The binder covered a broad surface of a bacterial ribosomal-protein-alanine N-acetyltransferase, made up of exposed β-strands and the helices and loops around them. It was a 73-residue minibinder that met this surface with its own strands and loops. All structures and binding effects reported here were predicted by computation, and none was measured in a laboratory.

Target sequence: MSRVREQSQYFDHVAIRRAVASDIDAVYSIAAAGKLESWSRGSYVNYTRRENAVFLVAETDKICGFVVAGVFPAAREAEIHNIAVAPEYRRRGIASQLLREISKFLAAGKIENLFLEVRESNIPAIKTYEKCGFEIIGRRPDFYADPPEDAFIMRKSLTCKTL

Starting binder sequence: MLRLEVDENGRQVLRVDGDSFRVYGSPTSERIRKVRVPRRSVDRVVRALERAGYRYDVVEIGDNIWIYIFLPR

Structure prediction before any mutation:
Amino acid sequence: MSRVREQSQYFDHVAIRRAVASDIDAVYSIAAAGKLESWSRGSYVNYTRRENAVFLVAETDKICGFVVAGVFPAAREAEIHNIAVAPEYRRRGIASQLLREISKFLAAGKIENLFLEVRESNIPAIKTYEKCGFEIIGRRPDFYADPPEDAFIMRKSLTCKTL
Amino acid sequence: MLRLEVDENGRQVLRVDGDSFRVYGSPTSERIRKVRVPRRSVDRVVRALERAGYRYDVVEIGDNIWIYIFLPR
């Protein structure tokens, strides 16, 4: 099945690396196509330079996805701020690859917990996050607007399970 | 005047003068809070945080401004 093969072999088609300023036009276009959150171009540029951030892009012959996390070193925590895959590249495991790779970067930086918020109604995203090792650990009432909706808080431990 | 308190529904709020802003905490750290603040209120909230001695970081995410507040020990 192509979906299983994509998950098993998507690493062969996609390189994941830190974002640089020249990537931002592509990142901005991908985010706009997703209609999820509207970051300013300046915010993306700032994240290529922020000390307490990890900003990765997925690249084939062009940028096809990205993930941004804010880092809180004193608490050994990080938070996914944005993740998106270009529409024509969706359902090929690229989001999962981005999540796995950012987890490696964060773990190398001694981060122990990675958090995200997601709409309760976004079942496909929740399932993707669960497959990547995230678990629902709580709820934030009235977190989203337009329309109003609660968020699930999901957590991935970046240390061994005995911690 | 700035106050971090719990409202009648058990929700954390940051009160700045006559305004209230919904606050969210970290699930594992007692010292991190974040608050979504309208752009026009950012300067006033930041000044109030500075006067109260809080460390903070302002993060622009799309049309939303988030302020991360680092509580003292």

Trial 1 made the change p.Ser26Lys in a binder loop, where the serine had hydrogen-bonded to target Glu77. Compared with the starting design, the binder carrying it showed a predicted loss of affinity. The lysine formed a salt bridge with target Glu79 instead, and the backbone hydrogen bond from binder Ser29 to Glu77 disappeared. The new charge pair apparently did not make up for loosening the loop's hold on Glu77.

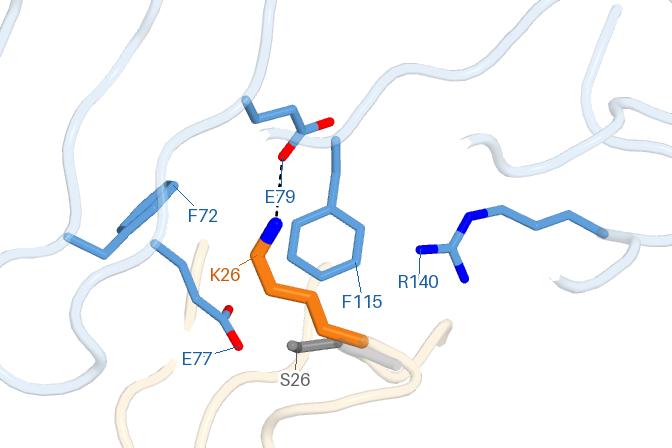
The p.Ser26Lys change near target Glu77 and Glu79, with the old side chain in gray, the new one in orange and target residues in blue. In every panel, a dashed line is a polar contact in that particular model; some don't hold up in repeat predictions, and the text doesn't count them.

Trial 2 combined p.Arg22Lys, p.Lys34Gly and p.Glu60Asp, all in binder strands. Arg22 had hydrogen-bonded to the backbone of target Pro141, Lys34 had formed salt bridges with target Glu79 and Glu117, and the Glu60 backbone had bonded to target Ser43. Once these changes were included, binding was expected to fall far below that of the starting design. No reliable bound arrangement emerged. Removing the lysine from between the acidic residues was a plausible cause, although its effect was not isolated.

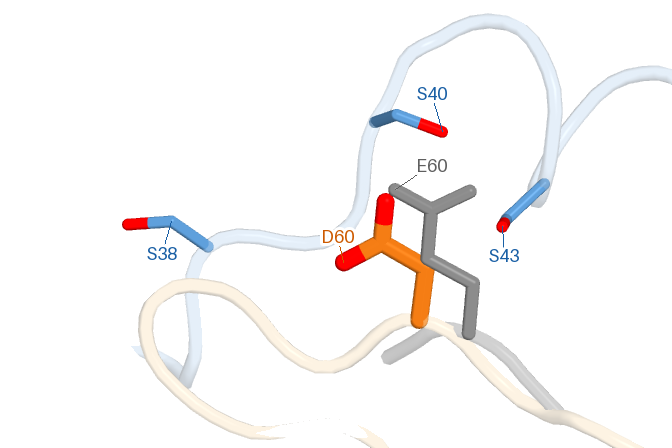
The p.Glu60Asp change with target Ser38, Ser40 and Ser43.

Trial 3 introduced p.Val59Tyr in the binder's fifth strand, where the valine had rested against target Tyr47. This change greatly increased the binder's predicted affinity and was carried forward. The tyrosine lay against target Tyr47, Arg50, Gly70, Phe72 and His81 and hydrogen-bonded to the backbone of Asn52. Binder Tyr68 also gained a hydrogen bond to target His81. The large ring probably filled a partly aromatic hollow that valine could not span, with its hydroxyl reaching a polar partner at the edge.

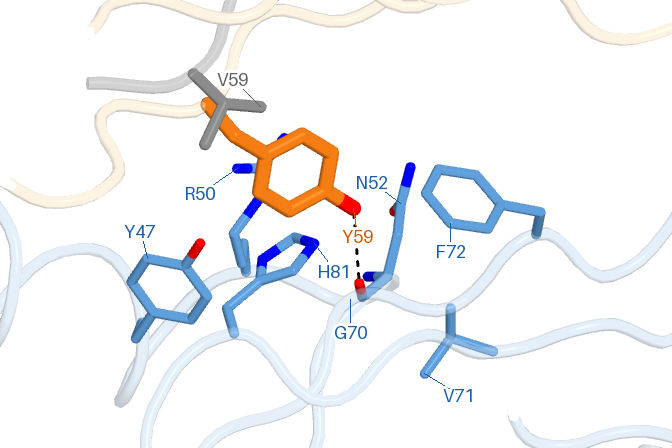
The p.Val59Tyr change among target Tyr47, Arg50, Asn52, Gly70, Phe72 and His81.

Trial 4 paired p.Ile32Leu with p.Ile61Val. In the best design so far, these strand residues had touched target Phe72 and Ala75, and target Trp39 and His81, respectively. With both engineered into the binder, the target was predicted to find it a tighter partner, and both were kept. The new side chains retained the same neighbors, while binder Lys34 added close packing against target Glu79. A subtle improvement in hydrophobic fit was possible, but neither change could be credited alone.

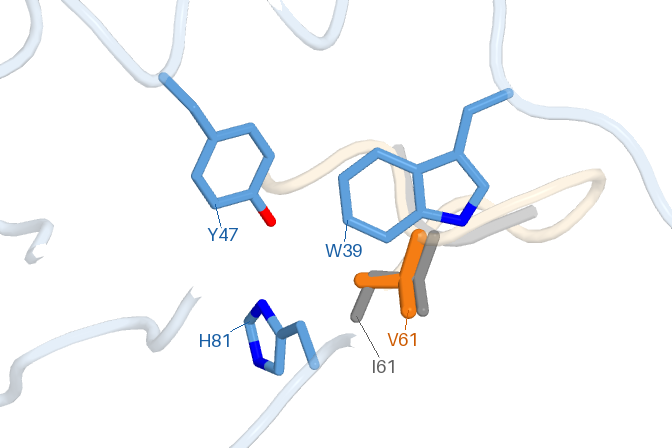
The p.Ile61Val change with target Trp39, Tyr47 and His81.

Trial 5 combined p.Tyr24Ala and p.Tyr68Phe. Binder loop residue Tyr24 had lain against target Arg140 and Phe143. Tyr68, in the sixth strand, had contacted target Phe72 and Glu79 and hydrogen-bonded to Glu79 and His81. In comparison to the best design so far, this binder showed a large loss of predicted affinity. Its placement on the target was too uncertain to assign contacts. Losing the ring at position 24, the hydroxyl at position 68, or both could have been responsible.

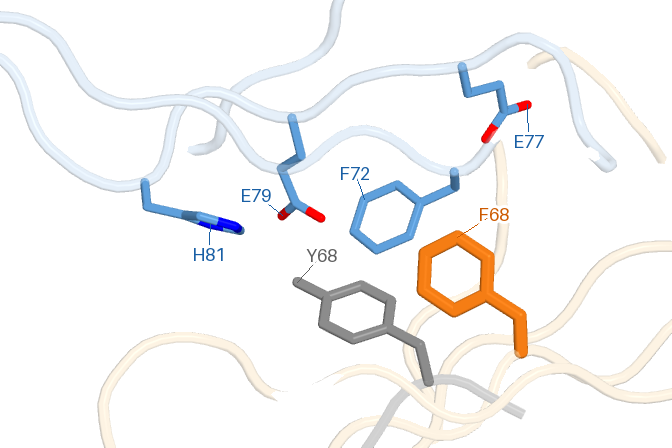
The p.Tyr68Phe change with target Phe72, Glu77, Glu79 and His81.

Trial 6 tested p.Pro27Ala, p.Lys34Leu and p.Val58Ala. Binder Pro27 had sat on a hydrophobic patch of target Phe115, Ile137 and Ile153. Lys34 had paired with target Glu79 and Glu117, and the Val58 backbone had bonded to target Arg50. For this variant, binding was expected to decrease sharply relative to the best design so far. The complex could not be modelled with confidence. As in trial 2, the charge at position 34 had been removed, though the loss of the rigid proline offered another explanation.

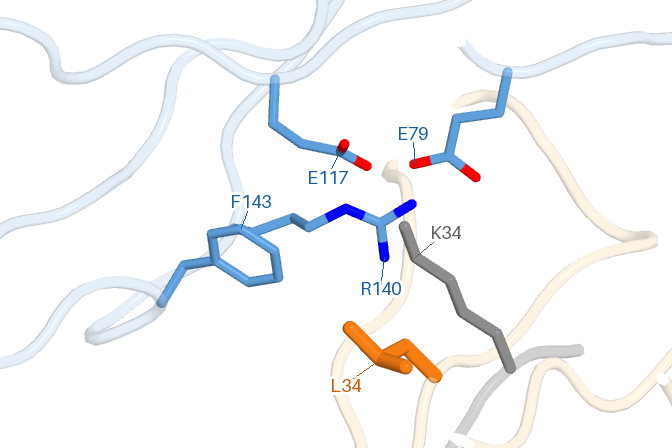
The p.Lys34Leu change with target Glu79, Glu117, Arg140 and Phe143.

Trial 7 made the single change p.Phe70Tyr in the binder's sixth strand, where the phenylalanine had leaned on target Phe72. It greatly decreased predicted affinity. The tyrosine still met Phe72 and also reached target Ala74, while binder Lys34 lost its close packing against target Glu79. These small differences did not explain the size of the loss.

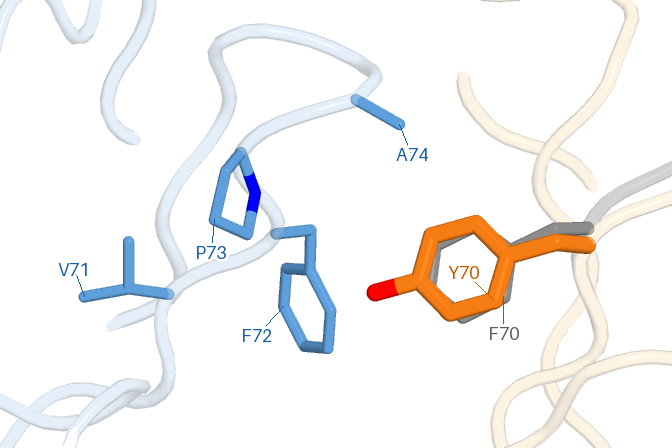
The p.Phe70Tyr change beside target Val71, Phe72, Pro73 and Ala74.

Trial 8 combined p.Thr28Arg and p.Tyr59Leu. Binder loop residue Thr28 had hydrogen-bonded to target Glu77 and touched Phe115. Tyr59 had filled the hollow around target Tyr47 and Phe72, bonding to the backbones of Asn52 and Val71. With these changes, the binder was predicted to be a much looser partner. Arg28 kept the Phe115 contact but lost the hydrogen bond and brought its charge near target Arg155, and Leu59 only grazed target Tyr47 and His81. Binder Leu32, Val58 and Tyr68 also lost contacts. Charge repulsion and an underfilled hollow may both have contributed.

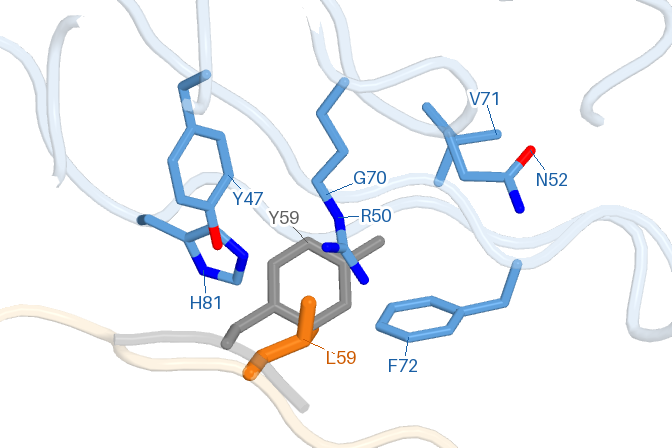
The p.Tyr59Leu change among target Tyr47, Arg50, Phe72 and His81.

Trial 9 tested p.Ser29Leu, p.Trp66Tyr and p.Phe70Tyr. The binder's Ser29 backbone had bonded to target Glu77, while Trp66 and Phe70 had rested on target Phe143 and Phe72, respectively. Against the best design so far, the variant showed a large predicted loss of affinity. Neither Leu29 nor Tyr66 held a lasting contact, and Tyr70 touched only target Ala74. The salt bridge from binder Asp57 to target Arg50 was lost, as was the contact of binder Leu32 with target Ala75. The damage appeared widespread and could not be traced to one change.

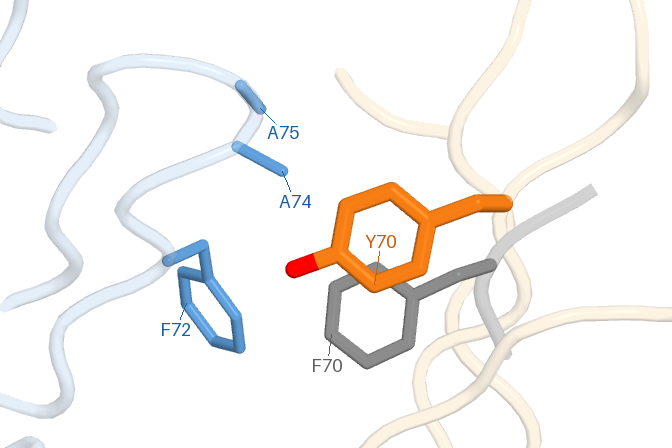
The p.Phe70Tyr change with target Phe72, Ala74 and Ala75.

Trial 10 introduced p.Tyr59Ile alone, replacing the ring that had bridged target Tyr47, Arg50, Gly70, Phe72 and His81. Once isoleucine was in place, binding was expected to drop far below that of the best design so far. Ile59 contacted only Phe72. Binder Asn64 gained a hydrogen bond to target Glu37, but binder Leu32, Lys34 and Arg36 each lost an interaction. Hydrophobicity alone seemed insufficient here, since isoleucine, like valine and leucine, lacks the reach and hydroxyl of tyrosine.

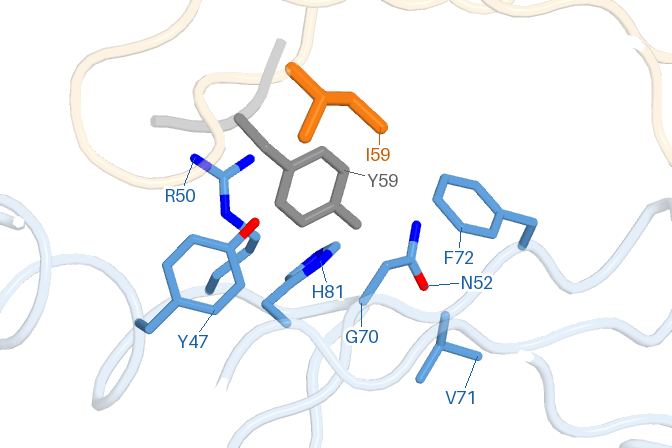
The p.Tyr59Ile change among target Tyr47, Arg50, Asn52 and Phe72.

Trial 11 paired p.Leu32Met and p.Arg36Ser in the binder's fourth strand. Leu32 had touched target Phe72 and Ala75, and Arg36 had hydrogen-bonded to the backbone of target Phe143. Together the changes lowered predicted affinity by a wide margin. Met32 retained only Phe72, and Ser36 made no persistent contact. Serine was probably too short to reach the target loop, although the methionine may have shared the cost.

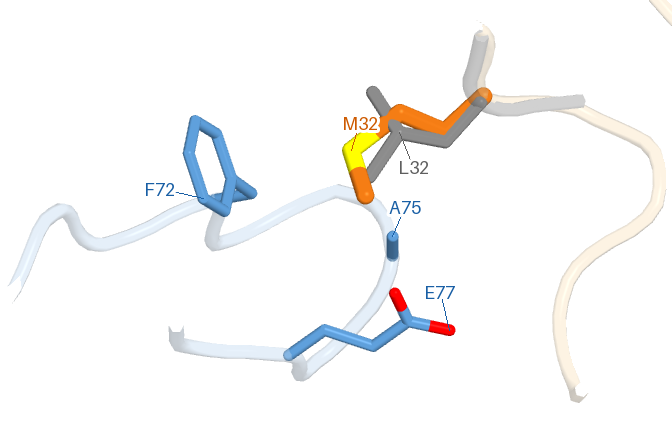
The p.Leu32Met change with target Phe72, Ala75 and Glu77.

Trial 12 made the change p.Phe70His, at the binder ring that had met target Phe72. The target was predicted to find this binder a far looser partner. His70 had no stable contact, and the binder shifted on the target. Binder Ser26 and Ser29 lost their bonds to target Glu77, and Leu32 left target Phe72. New contacts from binder Thr28, Glu60 and Gly62 evidently did not compensate. The smaller, more polar ring may have been a poor match for this hydrophobic edge.

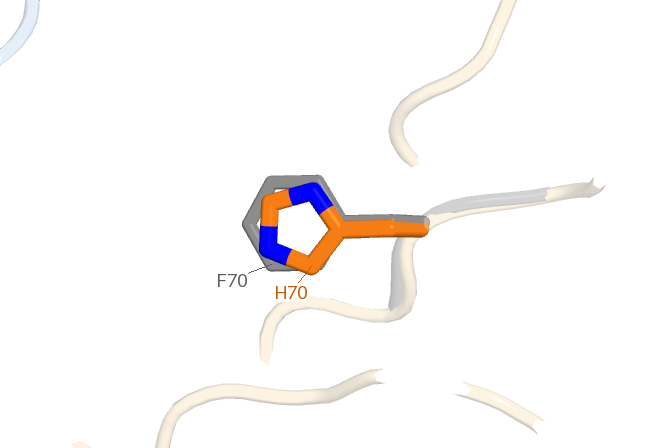
The p.Phe70His change, with the previous binder superimposed on the new pose and no target residue near enough to be drawn.

Trial 13 combined p.Arg11Met and p.Tyr59Arg. Arg11, in the binder's second strand, had formed a salt bridge with target Asp142, and Tyr59 had occupied the hollow beside target Arg50. Relative to the best design so far, this binder showed a predicted loss of affinity. Met11 made no regular contact. Arg59 kept the bonds to the target Asn52 and Val71 backbones and lay against Arg50 and Phe72, but it placed like charges together. Binder Lys34, Val58 and Val61 lost contacts as well. Arginine seemed to mimic the reach of tyrosine without matching its ring, though the missing salt bridge confounded the comparison.

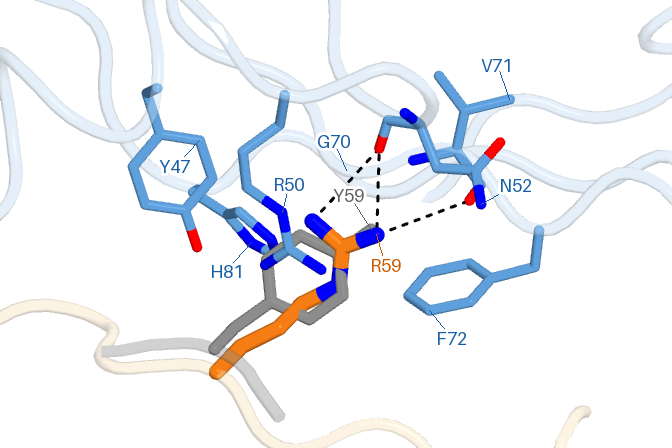
The p.Tyr59Arg change among target Arg50, Asn52, Val71 and Phe72.

Trial 14 tested p.Arg31Tyr, p.Asp63Arg and p.Phe70Tyr. Binder loop residues Arg31 and Asp63 had only brushed target Ala74 and Ser38, respectively, and Phe70 had rested on target Phe72. With all three included, binding was expected to increase relative to the best design so far, and the set was carried forward. Arg63 hydrogen-bonded to Ser38, Tyr70 contacted Ala74, and Tyr31 had no consistent partner. The longer side chain at position 63 may have added an anchor. Because p.Phe70Tyr had fared badly alone, the gain presumably depended on one or both accompanying changes.

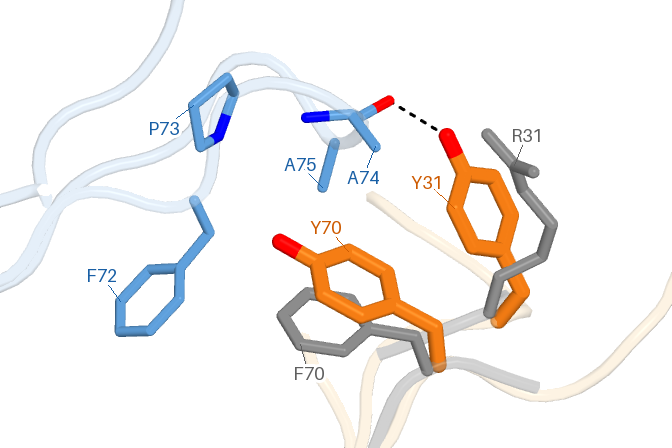
The p.Phe70Tyr and p.Arg31Tyr changes near target Phe72, Pro73, Ala74 and Ala75.

Trial 15 combined the loop changes p.Asn9Arg, p.Tyr24Phe and p.Gly25Asn. Binder Asn9 had lacked a regular partner, Tyr24 had lain against target Arg140 and Phe143, and the Gly25 backbone had bonded to Arg140. The changes did not appreciably alter predicted affinity and were not kept. Phe24 and Asn25 preserved the earlier interactions, probably because these required only a ring and a backbone. Arg9 skimmed target Asp142. Binder Arg22 and Arg63 gained contacts with target Asp142 and Glu37, respectively, while Pro27 lost target Ile153.

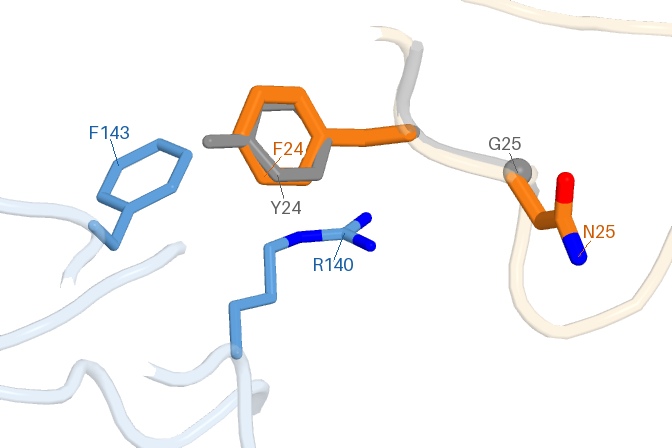
The p.Tyr24Phe and p.Gly25Asn changes with target Arg140 and Phe143.

Trial 16 tested p.Arg55Leu, p.Tyr59Gln and p.Gly62Leu. In the binder's loops, Arg55 had lightly touched target Ala74, and Gly62 had grazed target Ser38 and Trp39. Tyr59 had filled its hollow as before. So changed, the binder was predicted to be a much weaker partner. Gln59 hydrogen-bonded to target Tyr47 and His81 and touched Arg50, but it no longer met Gly70 or Phe72. Leu62 made a backbone bond to Trp39, Leu55 had no lasting contact, and binder Tyr68 lost its bond to His81. The new hydrogen bonds seemed a poor substitute for aromatic packing, although the leucines may also have mattered.

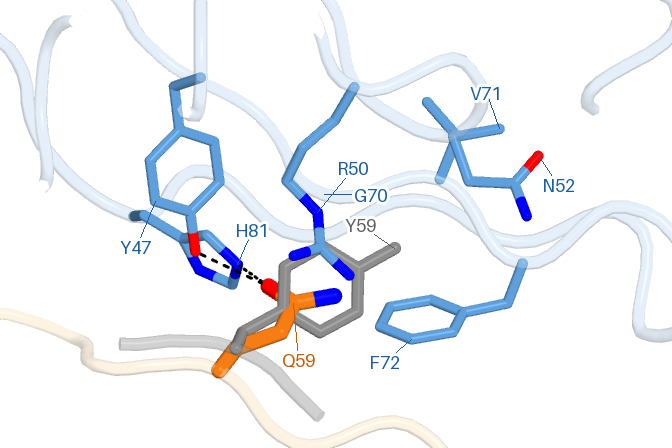
The p.Tyr59Gln change among target Tyr47, Arg50, Phe72 and His81.

Trial 17 examined p.Tyr24Phe alone, at the binder ring lying against target Arg140 and Phe143. In comparison to the best design so far, the variant showed essentially no change in predicted affinity and was not adopted. Phenylalanine kept both contacts, suggesting that the hydroxyl contributed little.

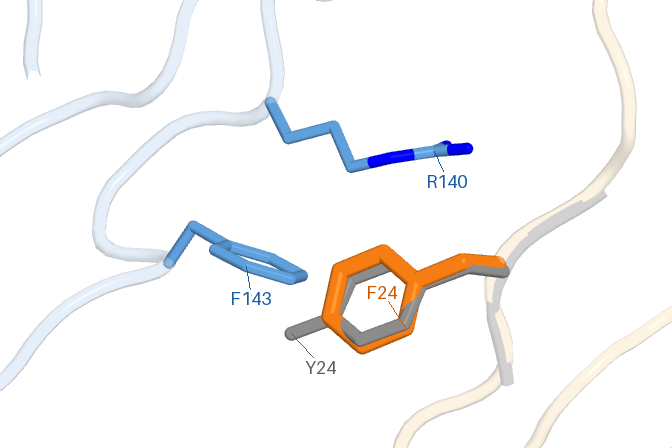
The p.Tyr24Phe change with target Arg140 and Phe143.

Trial 18 examined p.Asn9Arg alone, in a binder loop that had no firm contact at this position. Binding was expected to stay about level with the best design so far, and the change was not retained. The arginine likewise found no stable partner, consistent with a position outside the interface.

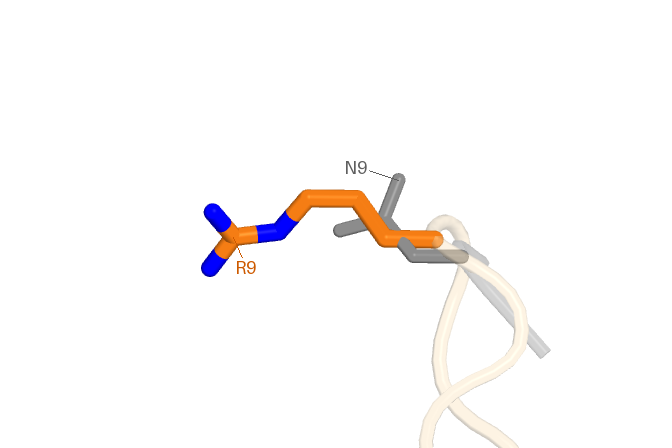
The p.Asn9Arg change, with no target residue near enough to be drawn.

The best design overall came from trial 14 and carried p.Arg31Tyr, p.Ile32Leu, p.Val59Tyr, p.Ile61Val, p.Asp63Arg and p.Phe70Tyr. Its interface was modelled with confidence, and its predicted binding was far stronger than that of the starting design.

Final binder sequence: MLRLEVDENGRQVLRVDGDSFRVYGSPTSEYLRKVRVPRRSVDRVVRALERAGYRYDVYEVGRNIWIYIYLPR

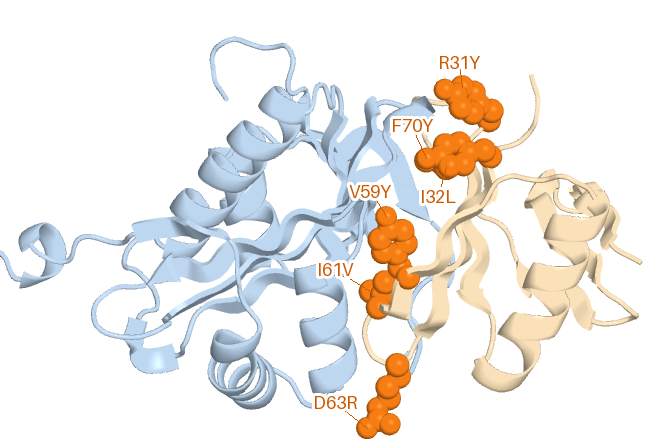
The final complex, with the target in pale blue, the binder in pale orange and side chains that differ from the start as orange spheres.

The predictions most clearly favored tyrosine at binder position 59, with its ring among target Tyr47, Arg50, Gly70, Phe72 and His81 and hydrogen bonds to the nearby backbone. Designs with aliphatic residues, glutamine or arginine there all fared worse. Around it, the favored design placed the aliphatic Leu32 on target Phe72 and Ala75, Val61 on His81, and Tyr68 within hydrogen-bonding reach of Glu79 and His81. Position 70 depended on context: histidine was disfavored, and tyrosine appeared in an improved design only alongside Tyr31 and Arg63.

Elsewhere, the predictions favored small polar residues at binder positions 26, 28 and 29 around target Glu77, with Pro27 on the adjacent hydrophobic patch. They also favored a positive Lys34 between target Glu79 and Glu117, the long Arg22 and Arg36 reaching the backbone of target Pro141 and Phe143, and aromatic rings at positions 24 and 66 against Phe143. Most of these preferences rested on combined changes and were less certain. Position 24 accepted phenylalanine or tyrosine, and position 9 tolerated arginine. On this evidence, the changes to avoid were those that underfilled the hollow at position 59, broke the bonds to target Glu77, removed the charge at position 34, or crowded a positive side chain against target Arg50 or Arg155.